The target was the tRNA threonylcarbamoyladenosine biosynthesis protein TsaE from Alphaproteobacteria.

Target sequence: MTQAPASLTLSLPDAEATTALGEALSERLTPGDVLLLDGPIGSGKTHLARAMIHAALAREGRFEDVPSPTFTLVQVYDTAEFEIWHADLYRLGHPQEVIELGLDDAMQNAVCLIEWPDRLGDLTPQGALHFTWQAEGEGRALTLTGPAKRLAELADHPQIRTLLKP

Starting minibinder: SRREFEEGVAEAERSLERTERELARDPRSPAARRAFAYVYVAAHRLFKQGPGDPRAERVFREANEVYRDLRRRFPQ

In silico complex, binder last:
């Protein structure tokens, strides 16, 4: 049984690549998925989250504005298959608020896209997918860390394969 | 229970109105923003508990409209 986390690195040369990644990831979401979007301001983390949500809603013929939840901490989107929780924890006052907002329960039962995830502290789920952005030339390198089986499932997606770094 | 659900909806309605007024006075208030986050999640929970209930649907829809209005006014 493999216990060590695995890693994938993707090349995101422009915003269109981030959109394409979001659309591809959206096709593979299941309840209990927690995506920890760990990047600085301007990295593309909010863009990726919005692309994922927009793609999920579009598959149901819904074309909704997907605003950033910076001021409200969370936004919830109900789809036919699952809830998507989009959280921005930058302004989280205390880690207990994660529990008070029901985000701890959502991490077990919904799809969670969490910006500024270091604010979760000890509440961070063990099986989460950790997304880390790094500058690379004029674009970004994005490293995904998480359970090996889950990462292999994602890497099998044709559009994600095209973004893998050699 | 049904009584608890109806009381929860009424409380969410009052909380949303109060929070909306607080945000109108000071949209940057940390307390008002946190209060809105709690009202939003409560409204969502009630929406899920009472599928098809028109008051619960209205409260959740109105909470979403408050958020969209804030984003329009403060698009950062």

All structures and effects on binding reported here were computed rather than measured.

The first variant carried V41W/K48D. Binder V41 had packed against target W85 and L101, and K48 had formed salt bridges with target D78 and E83. The pair was predicted to be unfavorable for binding, and the starting design was retained. No reliable pose emerged, but tryptophan may have crowded a site suited to valine, and aspartate would have faced two acidic side chains.

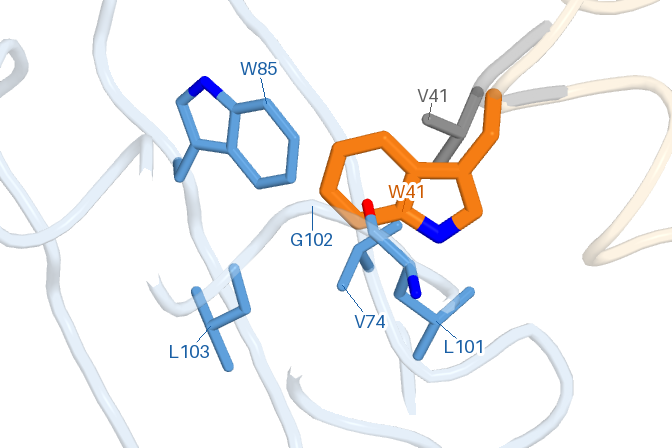
V41W overlaid on the earlier pose near target W85 and L101, with the old side chain gray, the new one orange and target residues blue. Dashes in these pictures mark polar contacts in a single prediction; some don't hold up in repeat predictions, and the text doesn't count them.

F36Y added a hydroxyl to a binder ring resting on target T72. The edit was predicted to enhance affinity and was carried forward. Y36 lay against the same threonine with no new hydrogen bond, so the contacts did not explain the gain.

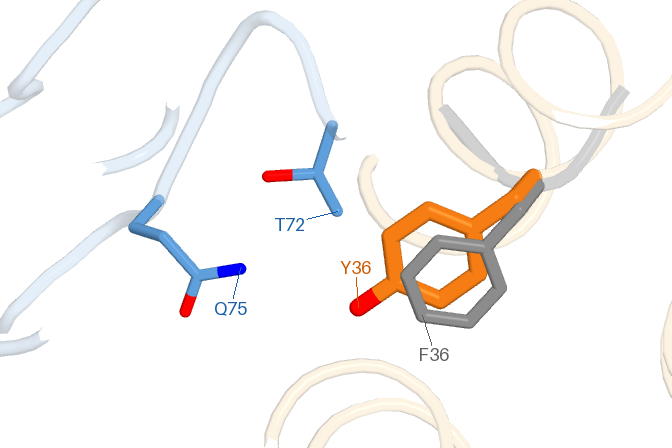
F36Y beside target T72 and Q75.

P30F/R71A replaced a proline that had no stable target contact and an arginine that touched target P67. Modelled binding was far stronger than in the best design so far, and both edits were kept. F30 packed against target L73 and R91, while A71 still reached P67. Binder R33 and Y67 gained hydrogen bonds to the target backbone at F71 and T72, respectively, and R68 met target Y77, although Y36 and Y67 gave up some earlier contacts. The added aromatic surface and a smaller residue at position 71 may both have improved the fit.

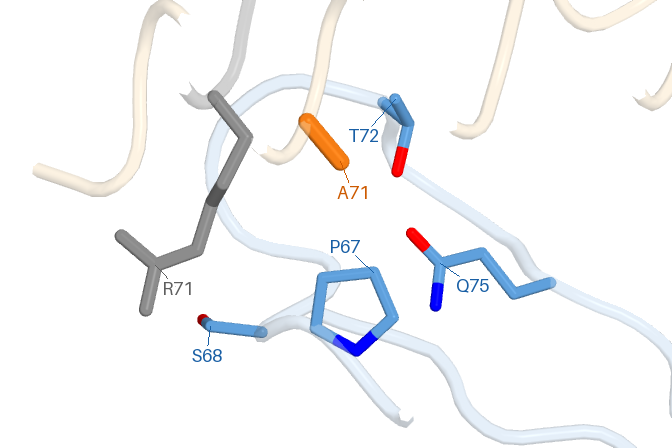
R71A near target P67, S68 and T72.

L70A shortened a side chain in the binder's third helix that lay against target F71. Calculations suggested poorer binding, so leucine stayed. A70 still touched F71 but probably covered less of the ring. Contacts from binder V41, Y67 and R68 to target L101, the T72 backbone and Y77, respectively, were also lost.

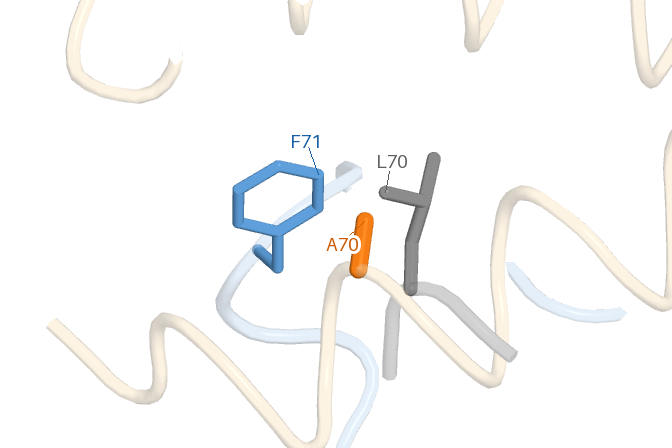
L70A next to target F71.

H44R/Y67R altered two hydrogen-bonding residues. Binder H44 had bonded to target D78 and touched V76 and E83; Y67 had bonded to the backbone of target T72 and V74 and touched Q75. The combination was computed to be unfavorable for binding and was dropped. R44 formed salt bridges with target D78 and E83, whereas R67 kept only the Q75 contact. The lost backbone bonds may have outweighed the new charge pairs, though neither edit was tested alone.

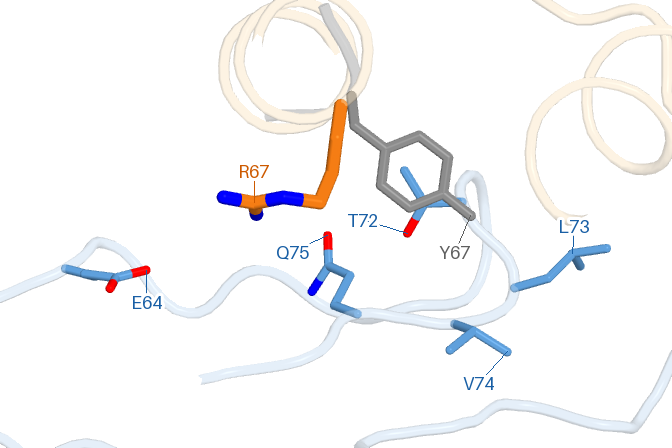
Y67R with target T72, V74 and Q75.

In Y38F/K48L, the original tyrosine had hydrogen-bonded to target E100 and touched L101, and the lysine had paired with target D78 and E83. The variant was predicted to reduce affinity greatly and was set aside. It could not be placed on the target with confidence. Both edits removed polar partners of target carboxylates, a plausible cause of the loss.

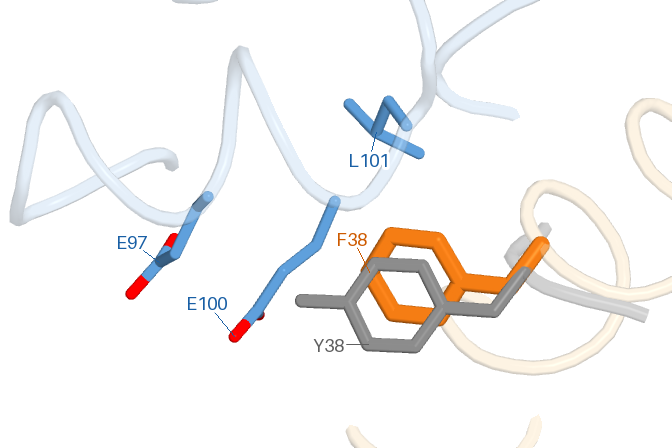
Y38F overlaid on the earlier pose near target E97, E100 and L101.

V41L/R45A changed the valine lying against target W85 and L101 and an arginine that only grazed target G102 and D105. Expected binding was weaker than in the best design so far, which was retained. L41 kept both hydrophobic partners, A45 made no stable contact, and binder A37 lost its packing with target L73. The larger leucine may have displaced the helix, although a contribution from R45A could not be excluded.

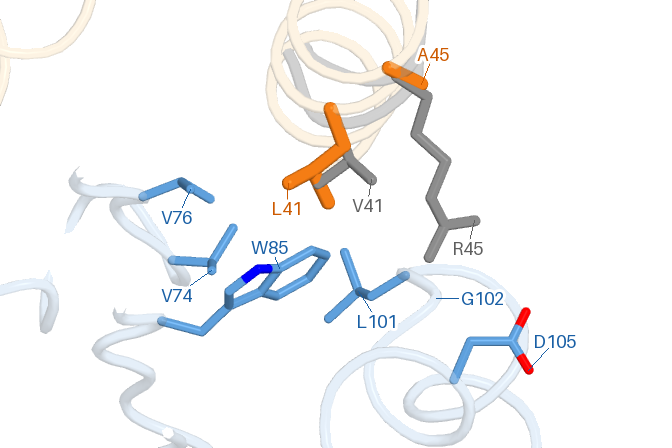
V41L/R45A among target W85, L101, G102 and D105.

F30L replaced the binder ring that contacted target L73 and R91. Modelling suggested poorer binding, and phenylalanine was kept. L30 had no lasting contact with the target, and the neighboring contacts gained with P30F/R71A disappeared as some older ones returned. Leucine, though hydrophobic, apparently lacked the reach or shape for this patch.

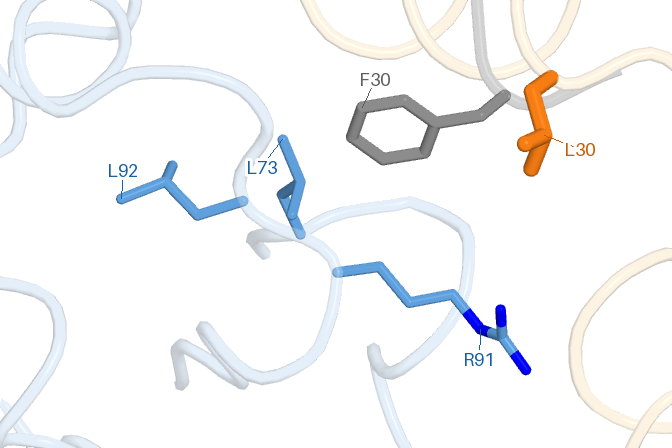
F30L near target L73, R91 and L92.

Y38R/Y67R exchanged two binder tyrosines, the first hydrogen-bonded to target E100 and the second to the backbone of target T72 and V74. The pair was predicted to favor binding and gave the new best design so far. R38 formed a salt bridge with E100, R67 touched T72 and hydrogen-bonded to target Q75, and binder R33 gained a bond to the target T70 backbone. Charge pairing at E100 probably helped. Y67R had also been part of the weaker H44R/Y67R variant, without the Q75 bond, so its value may have depended on the accompanying edit.

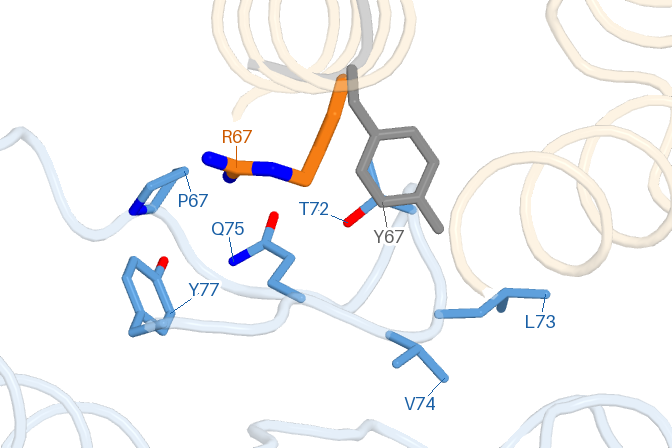
Y67R among target T72, V74, Q75 and Y77.

R34P removed an arginine in the binder's second helix that had formed a salt bridge with target E97. The edit was computed to be strongly affinity-reducing and was discarded. P34 touched target L73 instead, and nearby binder F30 lost its contacts with target L73, R91 and L92. Proline cannot donate a backbone hydrogen bond and likely distorted the turn that positioned F30.

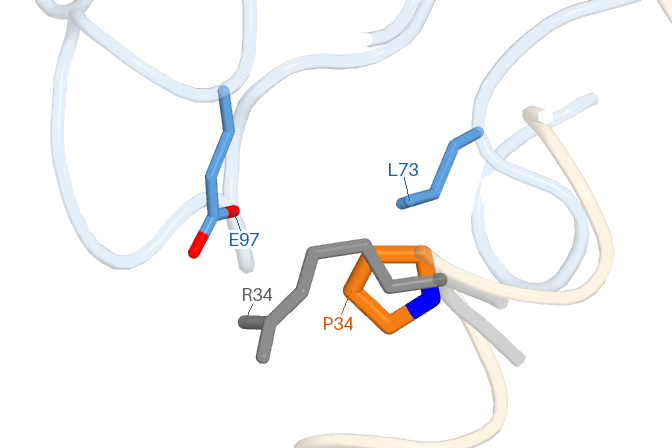
R34P with target L73 and E97.

Y40R/V41L changed adjacent binder residues. Y40 had lain against target Q75 and V76 and hydrogen-bonded to the V76 backbone, while V41 had contacted target W85 and L101. Predicted binding was far weaker than in the best design so far, and neither edit was kept. No dependable pose was available to explain this. V41L had accompanied a smaller loss earlier, which hinted that removing the tyrosine added to the cost.

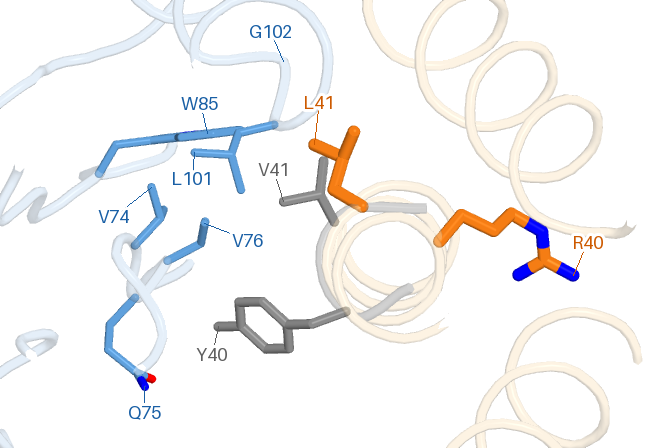
Y40R/V41L overlaid on the earlier pose near target Q75, V76, W85 and L101.

R34F/R67N replaced one arginine paired with target E97 and another that touched target T72 and hydrogen-bonded to Q75. Calculations suggested better binding, and both edits were carried forward. F34 packed among target L73, E97, E100 and L101, and N67 restored a hydrogen bond to the target V74 backbone. Binder L23 also reached target F71, and R68 engaged target P67 and the V76 backbone. Broader packing, the backbone bonds or both could have accounted for the gain.

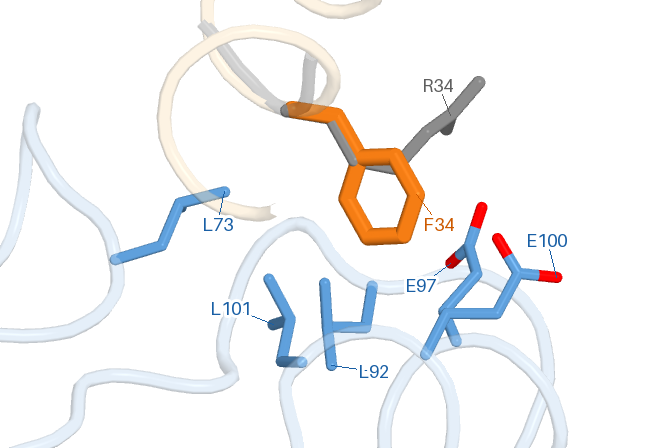
R34F among target L73, E97, E100 and L101.

F34R/Q76I returned arginine to the site among target L73, E97, E100 and L101 and changed the binder's last residue, which had only brushed target T70. The variant was predicted to be roughly neutral for binding and was not adopted. R34 touched only E97, I76 made no stable contact, and binder R38 lost its salt bridge with E100. These losses did not explain the even result, which cautioned against crediting the preceding gain to F34 alone.

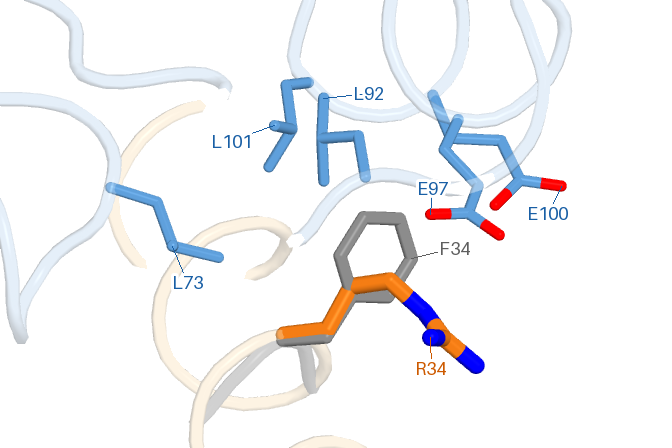
F34R near target L73, E97, E100 and L101.

F30M/R45K changed the ring against target L73, R91 and L92 and the arginine marginally contacting target G102 and D105. The pair was modelled as about affinity-neutral, leaving the best design so far unchanged. M30 retained L73 and R91, while K45 had no persistent partner. Long, flexible methionine apparently reached a surface that leucine had missed.

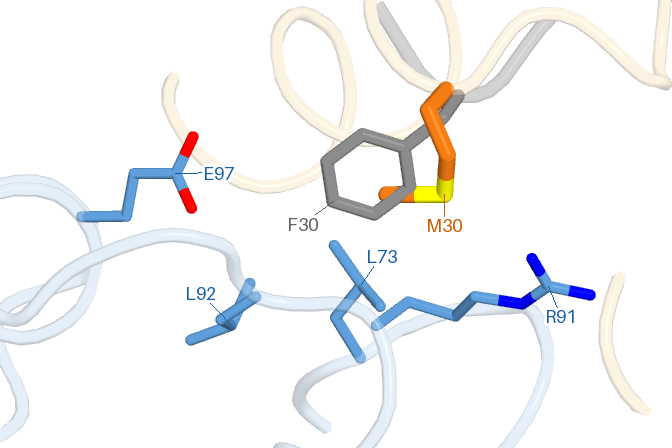
F30M beside target L73, R91 and L92.

L23M/H44E altered a leucine touching target F71 and the histidine hydrogen-bonded to target D78. Computed binding was far weaker than in the best design so far, and the variant was rejected. M23 still touched F71, but E44 placed a negative charge beside target D78 and E83. Binder R38, V41 and R68 also lost interactions, although N67 gained a bond to target Q75. Charge repulsion was the likeliest cause, though the edits were not separated.

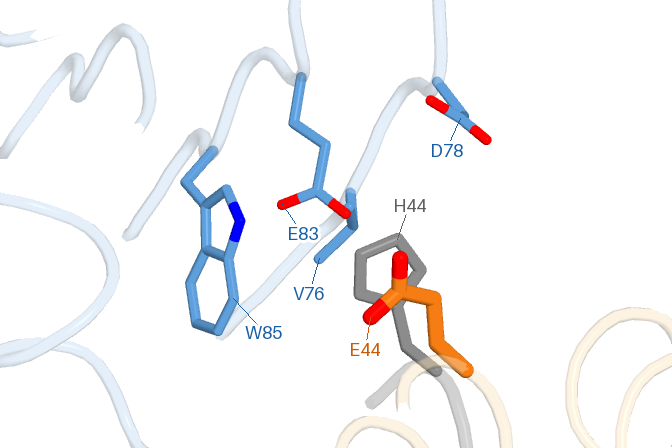
H44E near target V76, D78 and E83.

The best design overall carried P30F/R34F/F36Y/Y38R/Y67N/R71A and was predicted to bind far more strongly than the start, with a confidently modelled interface.

Final sequence: SRREFEEGVAEAERSLERTERELARDPRSFAARFAYARVYVAAHRLFKQGPGDPRAERVFREANEVNRDLARRFPQ

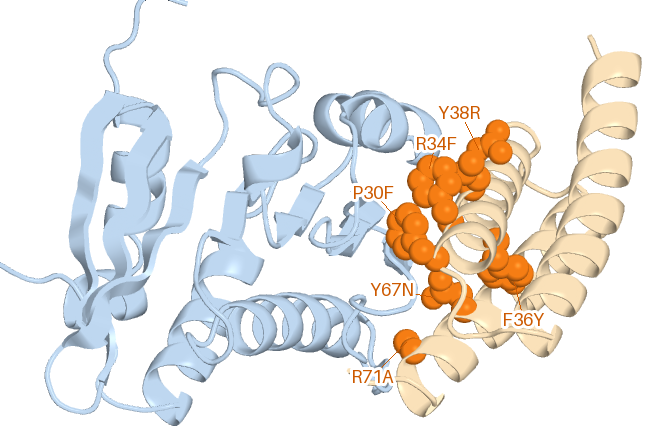
The final complex, with the target pale blue, the binder pale orange and side chains that differ from the start as orange spheres.

The predictions favored an interface carried by the binder's second and third helices. Hydrophobic packing called for phenylalanine or possibly methionine at position 30 against target L73 and R91, compact valine at 41 against target W85 and L101, and leucine at 70 against target F71. Position 34 accommodated phenylalanine or arginine. The target's acidic residues were best met by hydrogen-bond donors or positive charges, with binder R38 at E100 and binder H44 and K48 at D78 and E83. Binder Y40 and N67 supplied hydrogen bonds to the backbone of the target strand at V76 and V74. Tyrosine was preferred to phenylalanine at 36, and alanine sufficed at 71. The predictions argued against proline at 34, leucine at 30 and alanine at 70 and, on evidence from paired edits only, against arginine at 40, larger residues at 41, acidic residues at 44 or 48, and nonpolar residues at 38 and 48.